# Designing a nanobody against a DUF3107 protein

The target is a DUF3107 domain-containing protein from Micrococcales.

Target sequence: MQVKIGVQRVAREVVVDTELSTDEVTKAVSEALANNSPLVLADSHGQQVMVPAQAIAYVDIAGEPRGRVGFGG

Starting nanobody, numbered sequentially like the target: QVQLAESGGGLVQAGGSLRLSCAASGRTSSIVAMGWFRQAPGKERDFVAGISLFSGTTYYADSVKGRFTITRDNYKNTLYLQMDSLKPEDTAVYYCKGVRLRERRLEPYYVWGQGTLVTVSS

Predicted structure:
């Protein structure tokens, strides 16, 4: 599942391909915010992304890709 | 909108106890985390305690562990901070913080109360 993290004062999104479910990502975000601690997500290769709680602008959880909406559009 | 109103601050002697309350009103169903921060004069606002409303897990700054307890009454939409064994270094304005997440994108929106002063005399 692809997760896009907007970081305050950083123009480019951080993109993580995680094995977590939507609910697990939401829980991780909620707990980072409650503890005032970094959001930590691991990608499918075990590399970690850390974003300080106060630096999170948004966490965009991409759903399933929509159909064949593409170049033939 | 969500509004937060703190109460329960005051003057207390060292070793004493206070219980702070934070009443949440408005569209509270979107709150995913709440907590307490404090700010002593001339210092930054520091984390004291937090609770995830998603999991119910509580978190504490090291300086208050074992002395402070955060709880929430879901029915009344009220957050509490029980402060025991108070020390002069706990003197600060205590702020309630609420965090909302937008449904389509997990975008945090922070809400702060007005603050309540706690003074601990030696």
């Amino acid at each position: 599942m692809q997760v896009k993290i907007g970081v305050q004062r950083v123009a480019r999104e951080v993109v993580v391909d995680t094995e977590l479910s939507t609910d697990e990502v939401t829980k991780a975000v909620s707990e980072a915010l409650a503890n005032n601690s970094p959001l930590v997500l691991a990608d499918s290769h075990g590399q970690q992304v850390m974003v300080p709680a106060q630096a999170i602008a948004y966490v965009d959880i991409a759903g399933e890709p929509r159909g064949r909406v593409g170049f033939g559009g | 909108q969500v509004q937060l109103a703190e109460s329960g601050g005051g003057l207390v002697q060292a070793g004493g106890s206070l219980r702070l309350s934070c009443a949440a009103s408005g569209r509270t169903s979107s709150i995913v985390a709440m907590g307490w921060f404090r700010q002593a004069p001339g210092k930054e606002r520091d984390f004291v305690a937090g609770i995830s409303l998603f999991s119910g897990t509580t978190y504490y700054a090291d300086s208050v562990k074992g002395r402070f307890t955060i709880t929430r009454d879901n029915y009344k939409n009220t957050l509490y901070l029980q402060m025991d064994s108070l020390k002069p270094e706990d003197t600060a304005v205590y702020y309630c913080k609420g965090v909302r997440l937008r449904e389509r994108r997990l975008e945090p929106y922070y809400v702060w109360g007005q603050g309540t002063l706690v003074t601990v005399s030696s």

Every structure and binding effect described here comes from computation rather than measurement.

## CDR3 and CDR2 along the target's helix

Q: The binder's Leu101 touches target Val29 and Leu33. Its Leu106 touches target Thr26, Val59 and Ile61, with a backbone hydrogen bond to Val59. What does L101K/L106A do to the interaction?

A: It loosens the predicted interaction greatly, leaving no reliable pose. Adding charge and removing bulk probably both suit this greasy patch poorly.

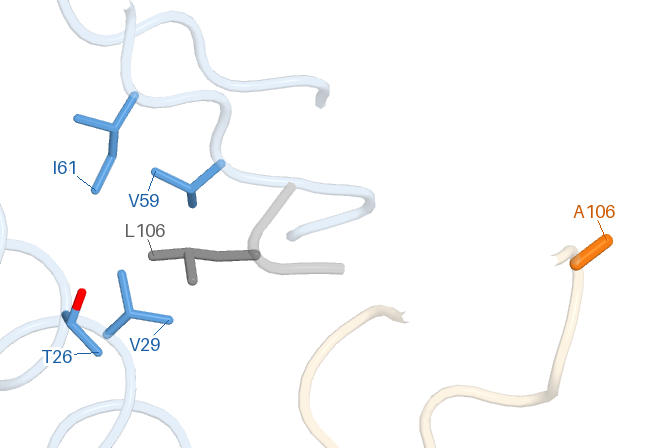
L106A overlaid on the earlier pose near target Thr26, Val59 and Ile61, with the old side chain gray, the new orange and target residues blue. In every panel, a dashed line is a polar contact in that particular model; the discussion ignores those that don't recur across predictions.

Q: The binder's Ser52 grazes target Ser30, Glu31 and Ala34. Imagine the starting design with S52T/L106F. How would its affinity compare?

A: Predicted affinity is lower, and the pose is uncertain. Branched threonine may crowd the helix, though either mutation could be responsible.

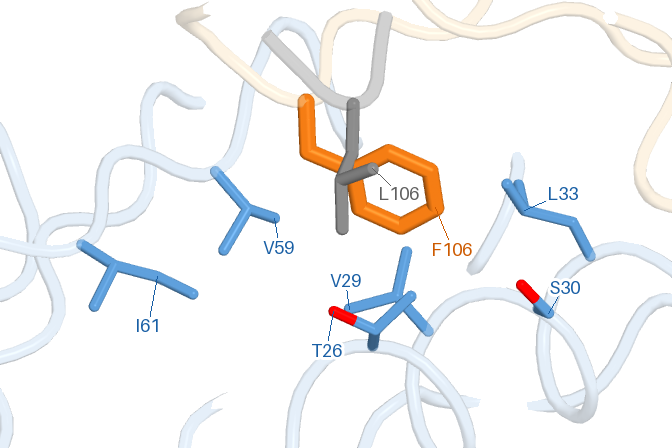
L106F near target Thr26, Val59 and Ile61.

Q: The binder's Phe54 rests against target Lys27. Does the F54Y/L106F candidate hold on as well as the starting design?

A: Yes, about as well in the model, so neither mutation is kept. Tyr54 hydrogen-bonds to target Asp23 and touches Thr26 and Lys27, while Phe106 retains leucine's contacts. A ring can apparently fit at 106, casting suspicion on the earlier S52T.

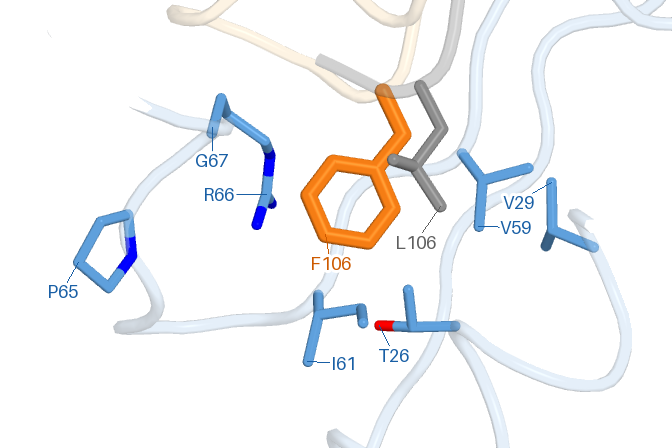
L106F beside target Thr26, Val29, Val59 and Ile61.

Q: The binder's Tyr59 lies against target Ala34 and Asn35. What does F54Y/Y59W do to the interaction?

A: Nothing notable is predicted, and the starting design stays. Tyr54 adds target Thr26 and Ser30, and Trp59 adds Glu31, but the binder's Arg105 loses its salt bridge to target Asp60. Gains and losses may cancel.

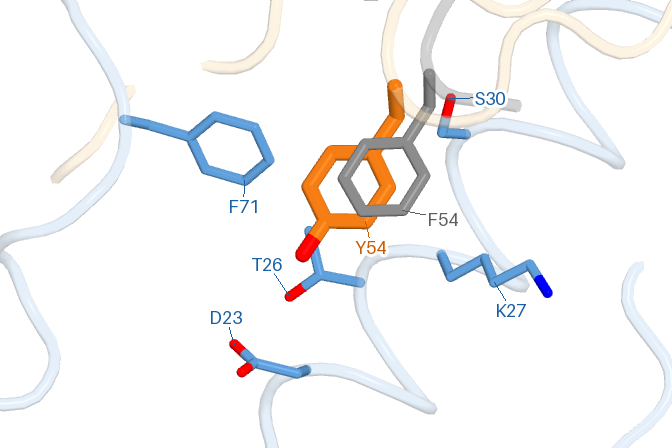
F54Y near target Thr26, Lys27 and Ser30.

## Around target Ala34 and Leu33

Q: The binder's Gly50 and Ile51 only brush target Ala34. How would affinity compare with G50K/I51V?

A: It is predicted to fall, and no dependable pose emerges. A long, charged lysine may not fit where glycine sat.

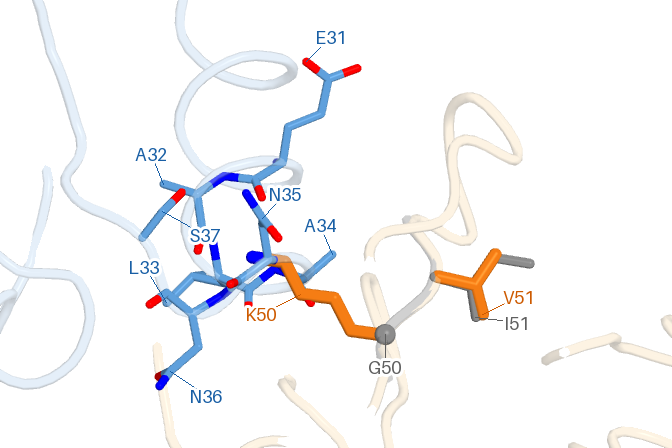
G50K/I51V overlaid on the earlier pose near target Ala34 and Asn35.

Q: The binder's Pro108 nestles against target Leu33 and Ile56. Does S52D/P108Y, which also replaces the lightly touching Ser52, hold on as well?

A: No, predicted binding is far weaker, with no settled pose. Aspartate may repel target Glu31, and tyrosine may overfill proline's space.

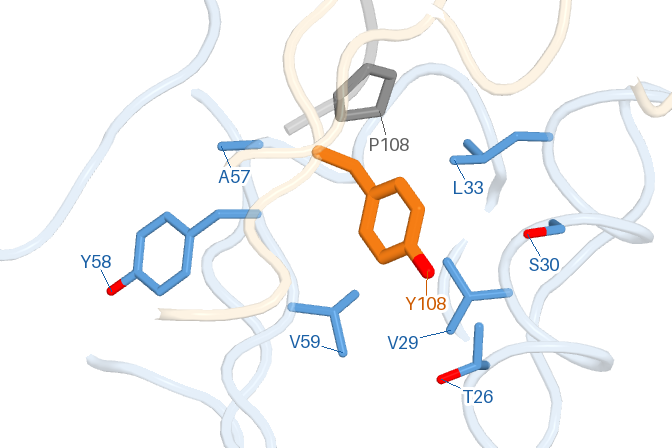
P108Y near target Val29, Leu33 and Val59.

Q: What does L101Y/L106G, replacing both CDR3 leucines on the hydrophobic patch, do to the interaction?

A: It loosens the modelled interaction sharply, and the pose is unresolved. Glycine removes the packing at 106 and may make the loop floppier, so tyrosine's own effect is unclear.

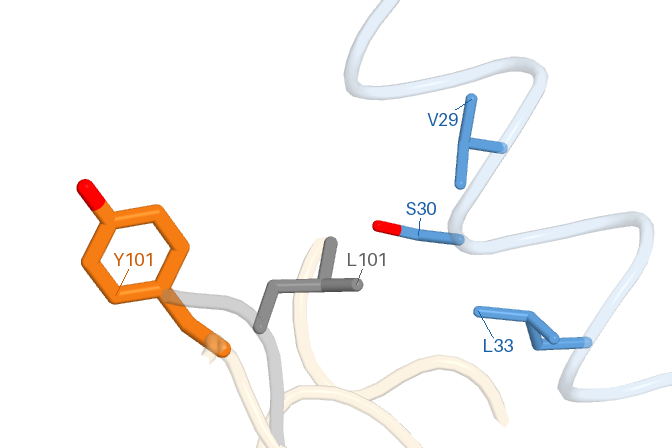
L101Y overlaid on the earlier pose near target Val29, Ser30 and Leu33.

Q: The binder's Ser52 skims the helix, and its Arg102 has no lasting target contact. How would affinity compare with S52A/R102G?

A: Predicted affinity is higher, making this the best design so far. Ala52 packs against target Glu31, while Gly102 makes no steady contact. A small side chain at 52 plausibly sits closer to the helix, though glycine could also help the loop settle.

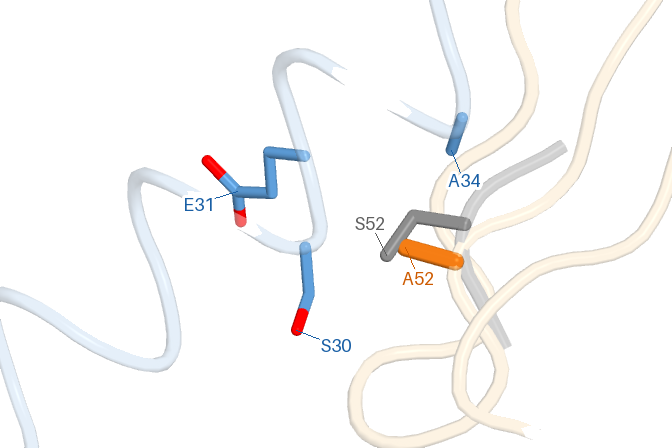
S52A beside target Ser30, Glu31 and Ala34.

## CDR3 at the target's strand

Q: The binder's Leu106 now touches target Thr26 and Val59, and its Glu107 touches target Tyr58. Does L106F/E107R hold on as well as the best design so far?

A: No, it is predicted to hold far less well, without a credible pose. Since Phe106 was tolerated once, the charge reversal at 107 is the likelier cause.

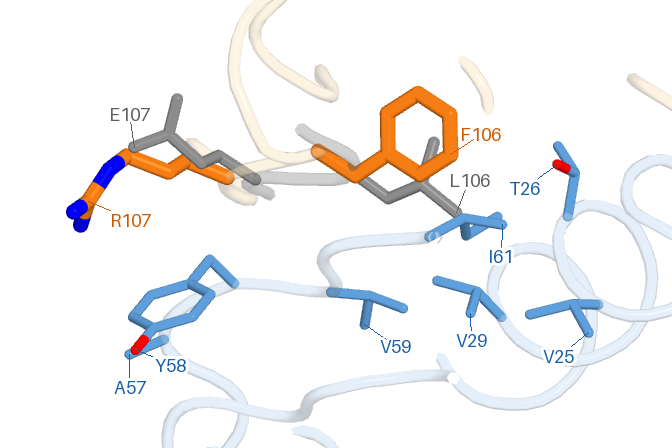
L106F/E107R near target Thr26, Tyr58 and Val59.

Q: The binder's Phe54 touches target Lys27, while its Arg105 packs against target Tyr58 and salt-bridges Asp60. What does F54Q/R105I do to the interaction?

A: The predicted interaction holds steady, and the pair is not kept. Gln54 loses contact, while Ile105 still touches target Tyr58 and Asp60. The binder's Leu106 regains target Ile61 as its Glu107 leaves Tyr58. Neither the ring at 54 nor the salt bridge seems essential.

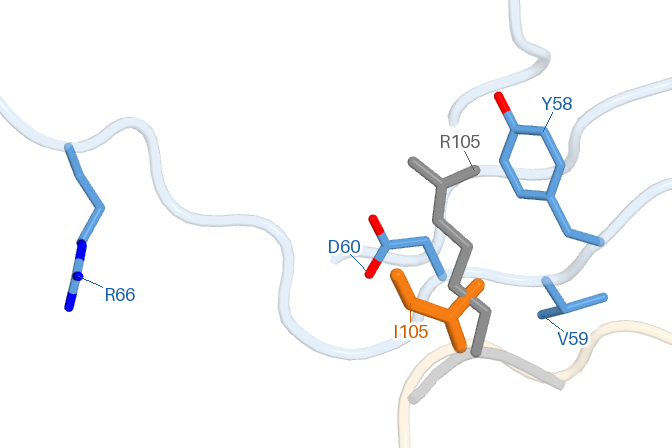
R105I beside target Tyr58 and Asp60.

Q: The binder's Val32 touches target Ser30, and its Pro108 touches target Leu33 and Ile56. How would affinity compare with V32L/P108L?

A: It is predicted to be much lower. Leu32 makes a backbone hydrogen bond to target Ser30, and Leu108 touches target Val29, Leu33 and Val59. However, the binder's Leu106 loses Thr26 and its backbone bond to Val59 on the target, and its Leu101 leaves Val29. Proline probably shapes the loop for that strand pairing.

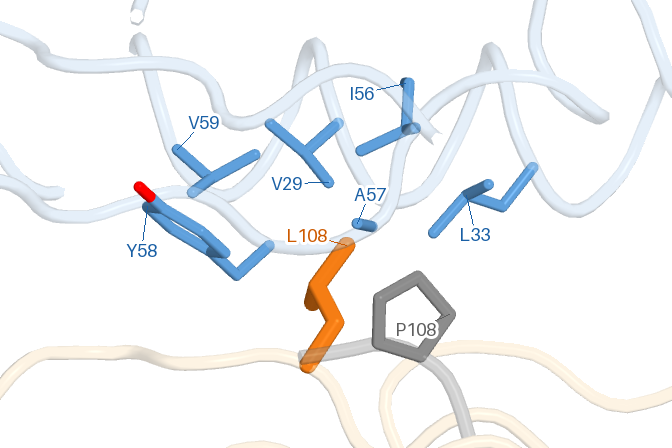
P108L near target Val29, Leu33, Ile56 and Val59.

## CDR2 around target Glu31

Q: The binder's Phe54 meets target Lys27, while its Thr57 has no stable contact. Does F54S/T57N hold on as well?

A: Yes, and better according to the prediction, so it becomes the best design so far, retaining S52A/R102G. Ser54 makes no steady contact, but Asn57 packs against and hydrogen-bonds to target Glu31, and the binder's Tyr59 now bonds to it too. Extra donors around this carboxylate probably explain the gain.

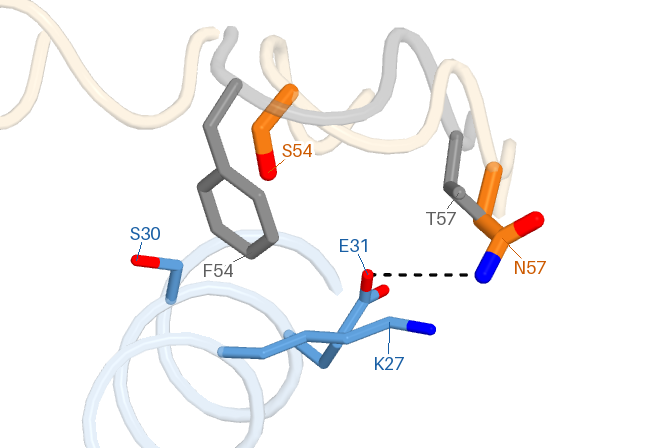
F54S/T57N near target Lys27, Ser30 and Glu31.

Q: The binder's Ala33 touches target Ala34, and its Tyr59 contacts target Glu31, Ala34 and Asn35. What does A33Y/Y59F do to the interaction?

A: It loosens the predicted interaction severely, and no trustworthy pose remains. Tyr33 may be too bulky, and Phe59 lacks the hydroxyl for bonding to target Glu31.

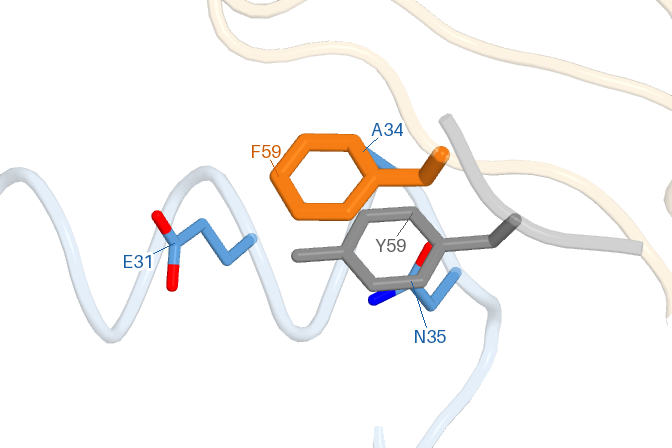
Y59F beside target Glu31, Ala34 and Asn35.

## The hydrophobic patch and its edges

Q: The binder's Leu101 now touches only target Val29, while its Pro108 contacts target Leu33 and Ile56. How would affinity compare with L101G/P108T?

A: Predicted affinity is far lower, with the pose undetermined. The loop likely loses both hydrophobic packing and rigidity.

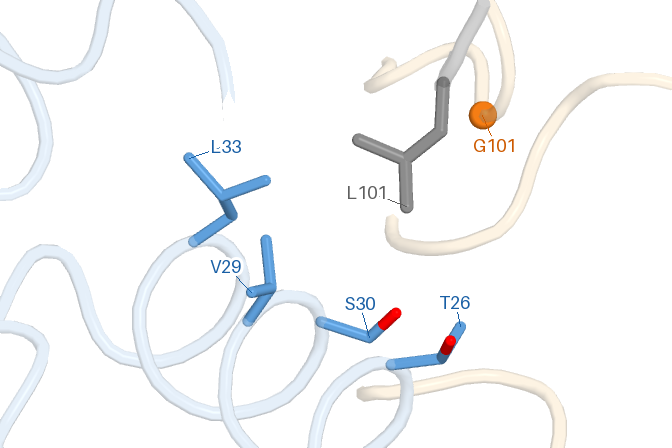
L101G overlaid on the earlier pose near target Val29 and Leu33.

Q: The binder's Arg105 lies against target Tyr58 and Asp60, and its Leu106 against target Thr26 and Val59. Does R105D/L106A hold on as well?

A: No, the model has it holding far less well and cannot place it reliably. Aspartate may repel target Asp60, while alanine leaves a hydrophobic gap.

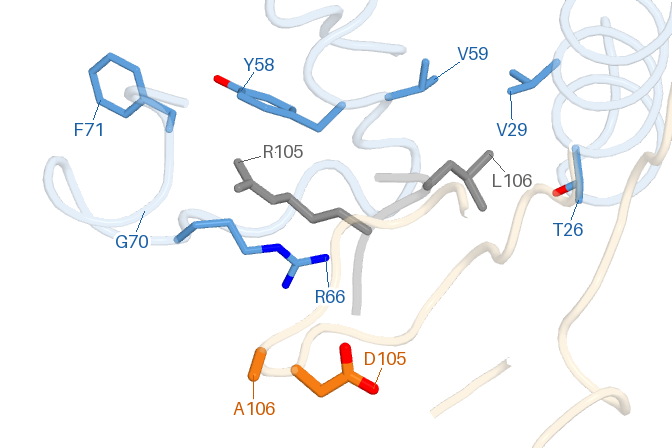
R105D/L106A overlaid on the earlier pose near target Thr26, Tyr58 and Val59.

Q: The binder's Tyr59 bonds to target Glu31 and covers Ala34 and Asn35, while its Leu106 pairs with target Val59. What does Y59K/L106M do to the interaction?

A: It loosens the predicted interaction greatly. Met106 keeps leucine's contacts and adds target Val29 and Ile61, but Lys59 touches only target Asn35, and the binder's Phe37 leaves target Asn36. Losing the ring at 59 looks the more costly change.

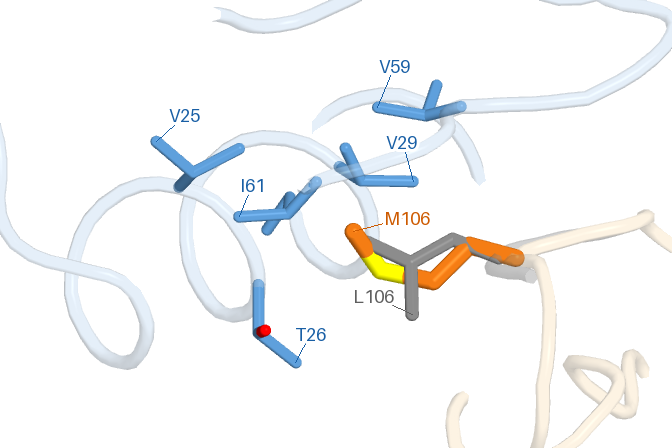
L106M near target Thr26, Val29, Val59 and Ile61.

Q: The binder's Ile31 makes no steady target contact, and its Leu101 touches target Val29. How would affinity compare with I31L/L101F?

A: Predicted affinity is higher, and both mutations are kept. Leu31 stays off the target, while Phe101 spans target Val29 and Leu33. The broader ring may outweigh contacts lost by the binder's Val32, Val99 and Tyr110, though its effect is not isolated.

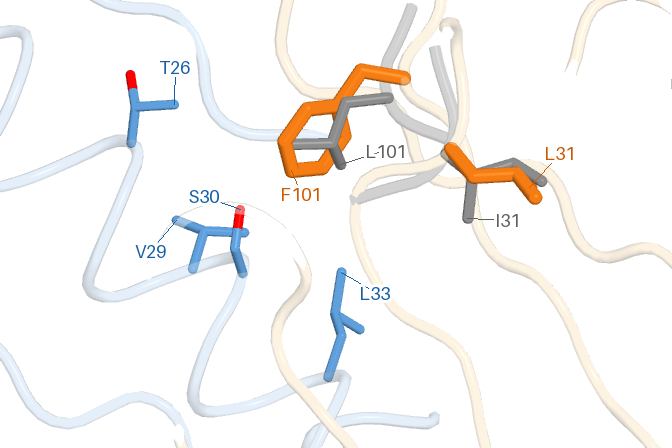
I31L/L101F near target Val29 and Leu33.

## What this target wants

The best design overall carries I31L/S52A/F54S/T57N/L101F/R102G. It has a confidently modelled interface and is predicted to bind far better than the start.

Final sequence: QVQLAESGGGLVQAGGSLRLSCAASGRTSSLVAMGWFRQAPGKERDFVAGIALSSGNTYYADSVKGRFTITRDNYKNTLYLQMDSLKPEDTAVYYCKGVRFGERRLEPYYVWGQGTLVTVSS

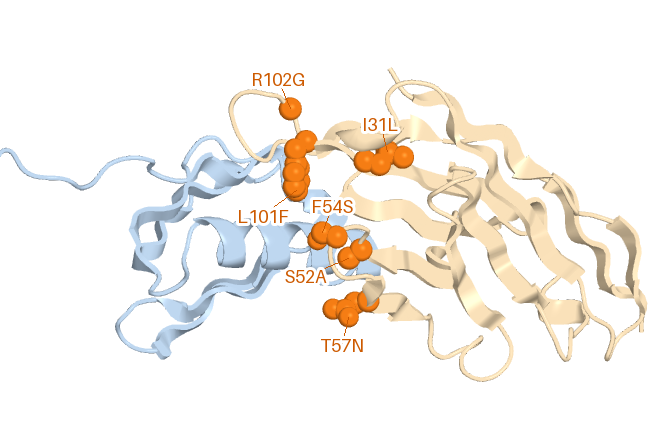
The final complex, with the target pale blue, the binder pale orange and side chains differing from the start as orange spheres.

The predictions favor a hydrophobic CDR3: Phe101 over target Val29 and Leu33, Leu106 packing against and backbone-bonded to target Val59, and Pro108 against target Leu33 and Ile56. In CDR2 they favor a small Ala52 and hydrogen-bond donors, Ser55, Asn57 and Tyr59, around target Glu31, with an aromatic ring at 59. The binder's Ala33 meets target Ala34, and its framework Phe37 and Phe47 rest against target Asn36. Binder positions 54 and 105 appear more forgiving.

The predictions disfavor shrinking the binder's 101 or 106, replacing Pro108, adding bulk at 33, 50 or 52, reversing the charge at 107, and placing acids near target Glu31 or Asp60. Because every candidate changes two residues, these preferences for individual positions remain inferences.